# Substitutions in a nanobody against a bacterial DUF302 protein

The target was a bacterial protein containing a DUF302 domain, and the sequence used may cover just one domain of it. The site was mostly helical, combining nonpolar side chains with several acidic and basic ones.

Target sequence: MSVNCNYGFGCSVDFSFEGTIEKIEQLLDKRGFRVHTQLKLHDIVGDDADCSFGRYIILGACNPEFAQQLFKADPNIGLLMPCNIVVYELQSGGCRVMIKDPARIMDMISSPVAIEASINVKALLEEVIEELS

Starting nanobody (VHH): QVQLVETGGGLVQAGGSLRLSCAASGNVFRIYVAGWFRQAPGKQRELVAAIKSSGRTIYADSVKGRFTISRDNTKGSVYLQMNSLKPEDTAVYYCAAIILNSDGSLRVYWGRGTQVTVSS

Backbone model:
Amino acid sequence: MSVNCNYGFGCSVDFSFEGTIEKIEQLLDKRGFRVHTQLKLHDIVGDDADCSFGRYIILGACNPEFAQQLFKADPNIGLLMPCNIVVYELQSGGCRVMIKDPARIMDMISSPVAIEASINVKALLEEVIEELS
Amino acid sequence: QVQLVETGGGLVQAGGSLRLSCAASGNVFRIYVAGWFRQAPGKQRELVAAIKSSGRTIYADSVKGRFTISRDNTKGSVYLQMNSLKPEDTAVYYCAAIILNSDGSLRVYWGRGTQVTVSS
Repeated sequence: MSVNCNYGFGCSVDFSFEGTIEKIEQLLDKRGFRVHTQLKLHDIVGDDADCSFGRYIILGACNPEFAQQLFKADPNIGLLMPCNIVVYELQSGGCRVMIKDPARIMDMISSPVAIEASINVKALLEEVIEELS
Repeated sequence: QVQLVETGGGLVQAGGSLRLSCAASGNVFRIYVAGWFRQAPGKQRELVAAIKSSGRTIYADSVKGRFTISRDNTKGSVYLQMNSLKPEDTAVYYCAAIILNSDGSLRVYWGRGTQVTVSS
């Protein structure tokens, strides 16, 4: 259920790939995040016999209020945005959802406003994963 | 279940000092990032001070030189020393922490807040 790695947190779900993406978008929208970019990695890398997962999509989500705070503090903060969310099919069935963890990049941030925004974004994304699981 | 509890708030005269403490209840492995936020009446909650995983500290301009954040990972505690207090520092002060749990997860926790009132 709960899954963690050095740069992300998430969960596994029993929804279809399309259903998982739809649910994630709904939970993000509820908290003011909108998905602005999508990268269907499975279309780019093709059929690789060494892949241990099925379809794989990278979603880029932003909340405008926090984005405004971050860019005001540092215009180069765009290198650390958007909030990347990955969804991929598991061989066992269902999907894995992982979110880039804002906490792991805070040591690279020196602005108080950007730290504040990052803490708040992380709390909201934790709620998304809790409601999804 | 981890919970953060703030103590040390109260009424103080301008120019005085207070020390806020934030203690984590439950099985806390380590405080990874911690911060103090404040919310004055009619205002948005704002970051006052933070201490990052590296130990480096960050302060809002309005409190630099007067406030000091620290932590004790052994006790699971975070502190805010507030000196040279001004009436403008009057607010509810909230502790926030990103805590590394024993299962390897990093999670955000918020305290319930403690009132600080600075009289002129």

Nothing was measured experimentally, so all structures and binding effects here are computational predictions. Numbering runs sequentially along each chain and follows no antibody scheme. Each mutant was built on, and compared with, the best design up to that point, called the incumbent.

## The CDR3 and CDR2 contacts

The first mutant carried Ser105Asn in the binder's CDR3, where the serine only grazed target Asn4. Predicted binding was much weaker, and the mutant could not be placed reliably on the target. So faint a contact did not explain the loss, though the loop may have needed a small residue here.

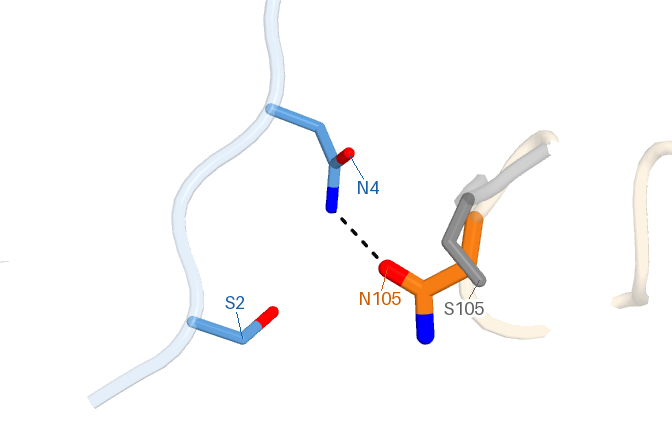
Ser105Asn beside target Ser2 and Asn4, with the old side chain in gray, the new one in orange and target residues in blue. The close-ups each come from a single predicted structure, whose polar contacts are dashed; the discussion ignores those that don't recur across predictions.

In CDR2, Ser54Asn replaced a residue whose backbone hydrogen-bonded to target Asp107. This mutant was predicted to bind more tightly and became the incumbent. Asn54 kept the backbone bond and also packed against the aspartate, so the longer polar side chain probably made better use of the space beside it.

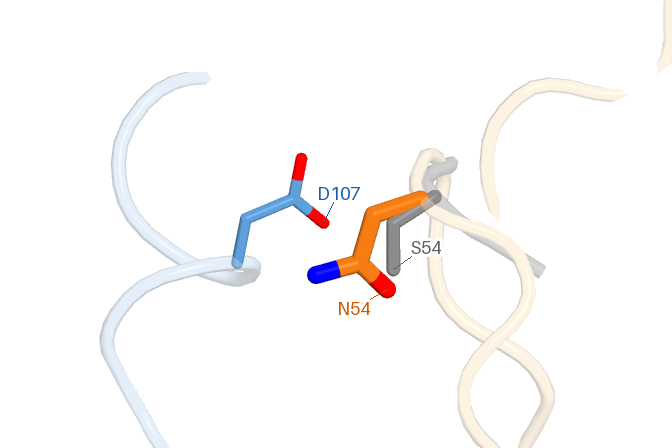
Ser54Asn next to target Asp107.

Val108Thr changed a CDR3 valine that lay against target Lys122, Ala123 and Glu126, with a backbone hydrogen bond to the last. Predicted affinity increased, and the substitution was kept. Threonine gave up the packing but retained the backbone bond and added a side-chain hydrogen bond to Glu126. It has nearly the shape of valine, and its hydroxyl likely suited the carboxylate better than a methyl group had.

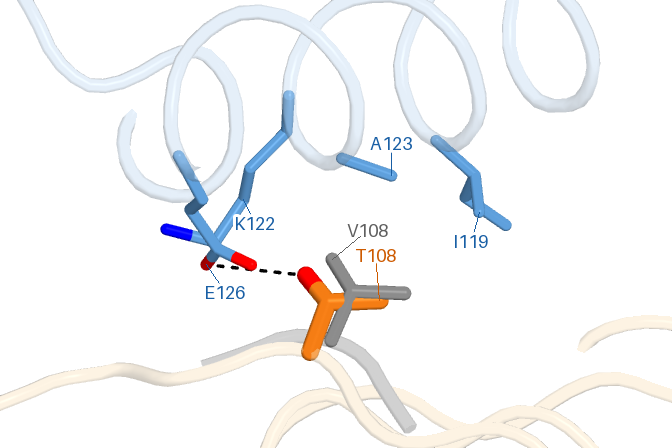
Val108Thr among target Ile119, Lys122, Ala123 and Glu126.

Lys52Gly removed a CDR2 side chain that rested on target Asp107 and hydrogen-bonded to the backbone of Asp107 and Ile109. The substitution was predicted to be severely damaging, leaving no dependable binding pose. Glycine may have opened a gap at the interface and loosened the loop.

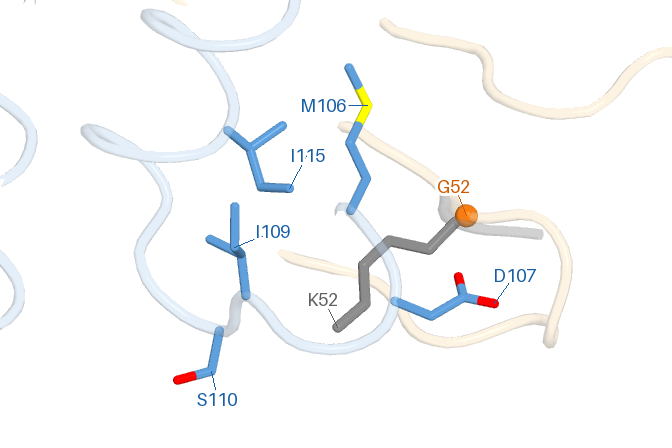
Lys52Gly, superimposed on the incumbent's pose, near target Met106, Asp107, Ile109, Ser110 and Ile115.

Thr108Tyr altered the binder residue that now held target Glu126 through both backbone and side chain. It was expected to reduce affinity sharply, and the complex could not be modelled with confidence. Tyrosine also has a hydroxyl, but its ring was probably too large for a spot so close to the target helix.

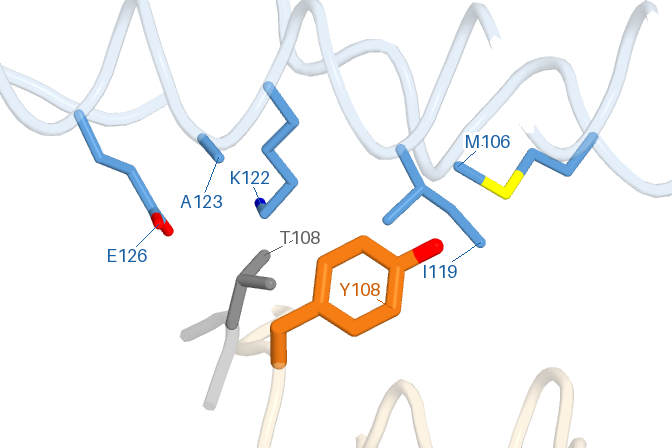
Thr108Tyr with target Met106, Ile119, Lys122, Ala123 and Glu126.

Ser105Lys returned to the binder serine that brushed target Asn4. The mutant was predicted to bind far more weakly. Yet the lysine packed on Asn4 and hydrogen-bonded to target Ser2, while binder Thr108 gained contact with target Ala123. These additions could not account for the result. Together with the asparagine mutant, it suggested that this loop position accepted larger side chains poorly.

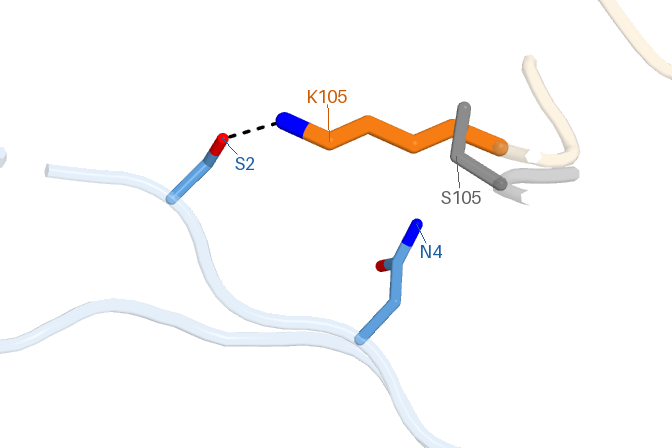
Ser105Lys near target Ser2 and Asn4.

Back in CDR2, Ser53Pro replaced a serine that hydrogen-bonded to target Asp107 through its backbone and side chain. The change was predicted to be advantageous and was carried forward. Proline packed against target Met106 and Asp107. Binder Lys52 lost its contacts with Asp107, but binder Asn54 gained a side-chain hydrogen bond to it. The rigid ring may have held the loop in a shape that presented the asparagine well.

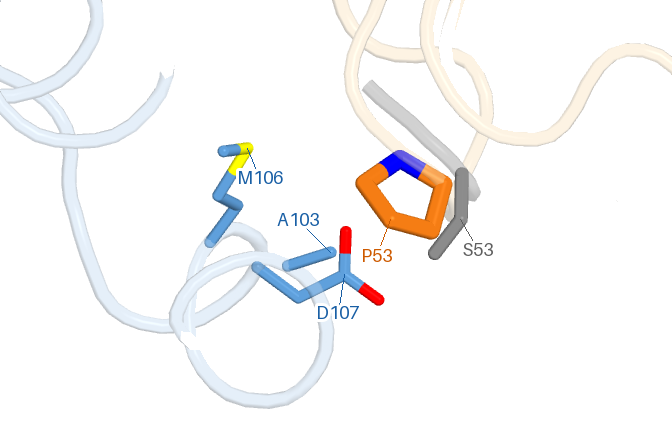
Ser53Pro alongside target Ala103, Met106 and Asp107.

## The CDR3 leucine beside target Arg104

Leu106Gln changed a binder leucine that packed on target Arg104 and made a backbone hydrogen bond to target Lys122. Predicted affinity decreased steeply. Glutamine hydrogen-bonded to Lys122 through its side chain, and binder Tyr32 gained a bond to Arg104, but the leucine's packing was gone. Binder Ile98 also came away from target Ala103 and Met106, and binder Trp110 from target Ile119. The new polar bonds apparently could not make up for the lost nonpolar contact.

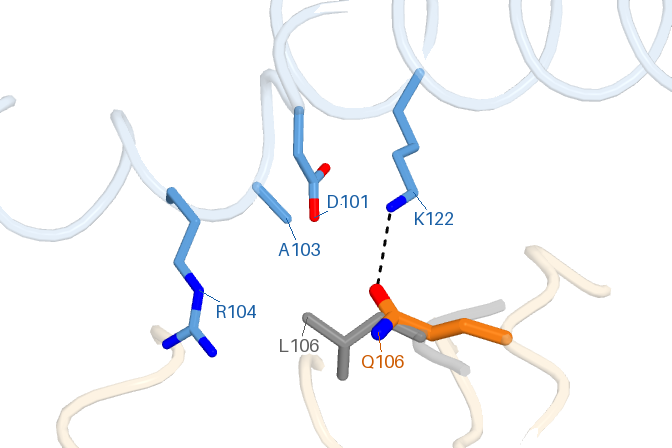
Leu106Gln with target Asp101, Ala103, Arg104 and Lys122.

Leu106Ile put an isomer in place of the same leucine, with its contacts to target Arg104 and Lys122. Predicted binding was weaker, though by less than with glutamine. Isoleucine preserved both interactions, so the contacts offered no explanation. Nonpolar character seemed to help here, but branching next to the backbone may have fitted the loop less well.

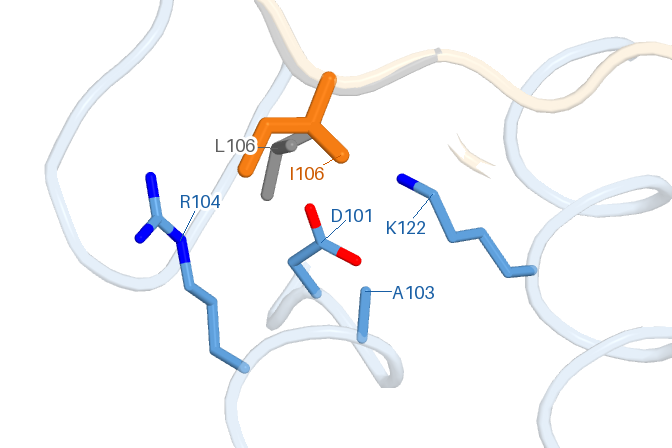
Leu106Ile with target Asp101, Ala103, Arg104 and Lys122.

## The edges of the interface

Tyr59Arg swapped a CDR2 tyrosine that had only marginal contact with target Pro112. The substitution was predicted to be tolerated, with no real gain, and was not kept. Arginine was just as peripheral, which probably explained why such different chemistry mattered so little.

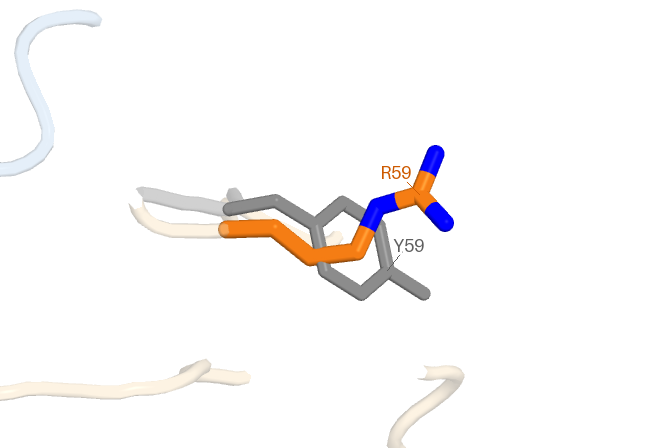
Tyr59Arg, with no target residue close enough to be drawn.

Arg107His changed a CDR3 arginine that formed a salt bridge with target Glu130. Predicted affinity was essentially unchanged, and the incumbent stayed. Histidine lost the bridge and leaned on target Glu126. Elsewhere, the backbone of binder Gly104 bonded to target Arg104, while binder Ile98 lost contact with target Met106. Either the bridge contributed little or these shifts offset one another.

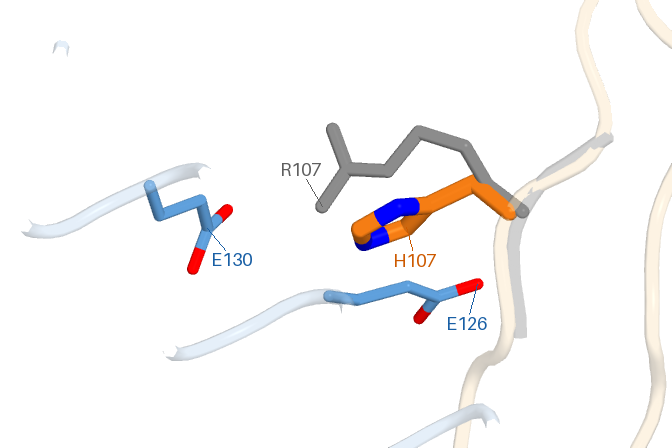
Arg107His near target Glu126 and Glu130.

## CDR2 and the surface from target Met106 to Ile115

One mutant combined Ile58Asn and Thr108Arg. The binder's isoleucine had covered target Ser110, Ser111, Pro112 and Ile115, and its threonine had made two hydrogen bonds to target Glu126. The pair was predicted to bind much more weakly, and no credible pose emerged. Asparagine put an amide against a partly nonpolar patch, and arginine brought bulk to the position where tyrosine had fared badly. Either or both could have been responsible.

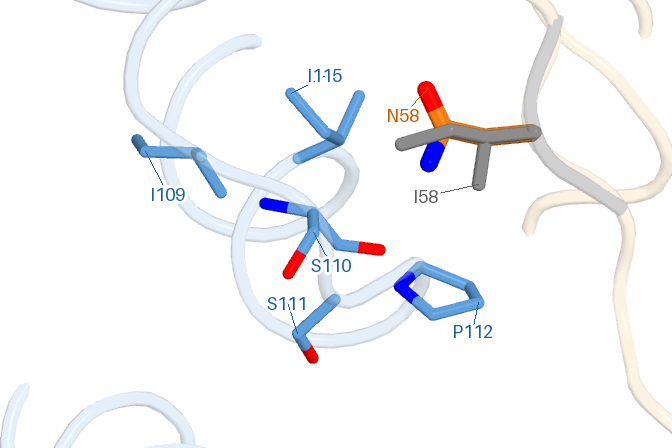
Ile58Asn, superimposed on the incumbent's pose, near target Ile109, Ser110, Ser111, Pro112 and Ile115.

Pro53Ile replaced the binder proline lying against target Met106 and Asp107. This was expected to reduce affinity greatly. Isoleucine made no lasting contact with the target, and binder Asn54 lost both hydrogen bonds to Asp107. Binder Lys52 gained a bond to the backbone of target Met106 but left target Ile115. Proline's benefit therefore probably came from its compact shape and effect on the loop, more than from hydrophobicity.

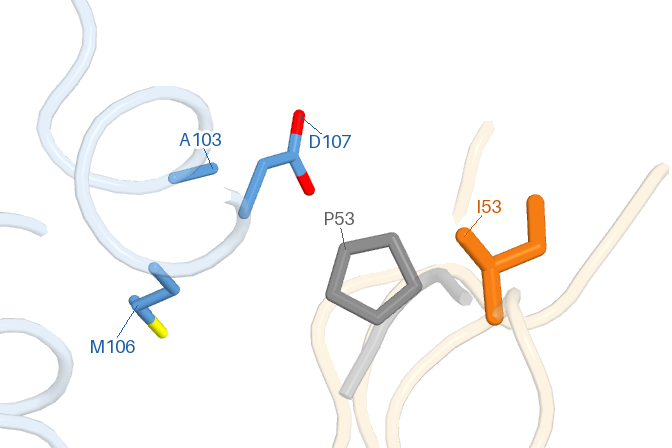
Pro53Ile beside target Ala103, Met106 and Asp107.

Ile58Val was paired with Leu100Gln. Binder Ile58 touched target Ser110, Ser111, Pro112 and Ile115, whereas Leu100 in CDR3 had no consistent target contact. Predicted binding was stronger, and this mutant became the incumbent. Valine kept only the nonpolar partners, Pro112 and Ile115, and glutamine just reached target Arg104.

CDR3 contacts also shifted: binder Gly104 made a backbone bond to target Arg104, and binder Ser105 packed on target Asn4. Binder Ile98 lost target Met106, and binder Leu106 lost its backbone bond to target Lys122. A neater fit at position 58 or a resettled CDR3 might have helped, but neither substitution was tested alone.

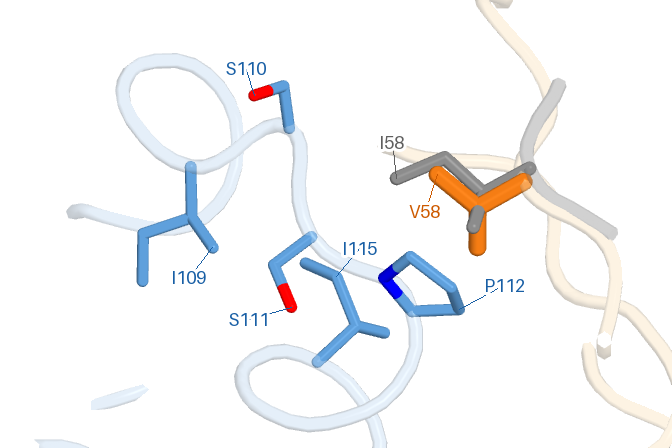
Ile58Val with target Ile109, Ser110, Ser111, Pro112 and Ile115.

Lys52Leu changed the binder lysine that now packed on target Ile115 and hydrogen-bonded to the backbone of target Ile109. The mutant was predicted to bind about as tightly as the incumbent and was not adopted. Leucine packed on target Met106 and Ile115, while binder Arg56 bonded to the backbone of target Asp107 and Ile109. Binder Leu106 regained its bond to target Lys122, and binder Trp110 lost target Ile119. Set beside the glycine result, this suggested that position 52 needed bulk more than charge, at least when a neighbor could supply the hydrogen bonds.

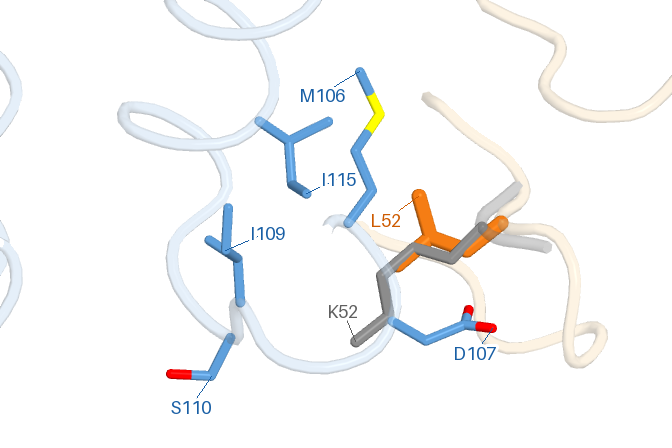
Lys52Leu near target Met106, Asp107, Ile109, Ser110 and Ile115.

## The complex as a whole

The best design carried Ser53Pro, Ser54Asn, Ile58Val, Leu100Gln and Val108Thr. It was predicted to bind much more tightly than the starting nanobody, with a confidently modelled interface.

Final sequence: QVQLVETGGGLVQAGGSLRLSCAASGNVFRIYVAGWFRQAPGKQRELVAAIKPNGRTVYADSVKGRFTISRDNTKGSVYLQMNSLKPEDTAVYYCAAIIQNSDGSLRTYWGRGTQVTVSS

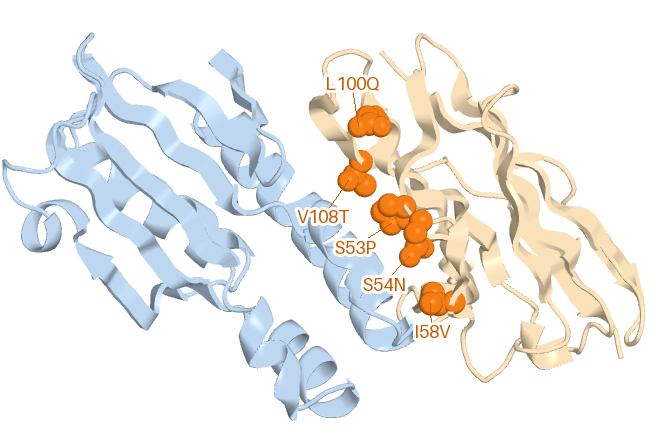
The final complex, with the target in pale blue, the binder in pale orange and side chains that differ from the start as orange spheres.

## What this target wants from a binder

The predictions favored compact, neutral hydrogen-bonding side chains at two target carboxylates: binder Asn54 at Asp107, apparently supported by Pro53, and binder Thr108 at Glu126. They also favored a substantial side chain at binder position 52, either lysine or leucine, and leucine at binder position 106 against target Arg104.

Nonpolar contacts filled out the modelled interface. Binder Leu47 and Val58 covered target Pro112 and Ile115, and binder Phe37 and Trp110 met target Ile119. Binder Tyr32 and Ile98 lay on target Ala103, and binder Val33 on target Met106. Of these binder positions, only 58 was varied, and never alone.

Binder positions 59 and 107 each tolerated the one replacement tried. The predictions argued against glycine at 52, isoleucine at 53, enlarging Ser105, glutamine or isoleucine at 106, and a bulky residue at 108. Extra hydrogen bonds did not ensure stronger predicted binding, and seemed most useful when the side chain also fitted its loop and the space available.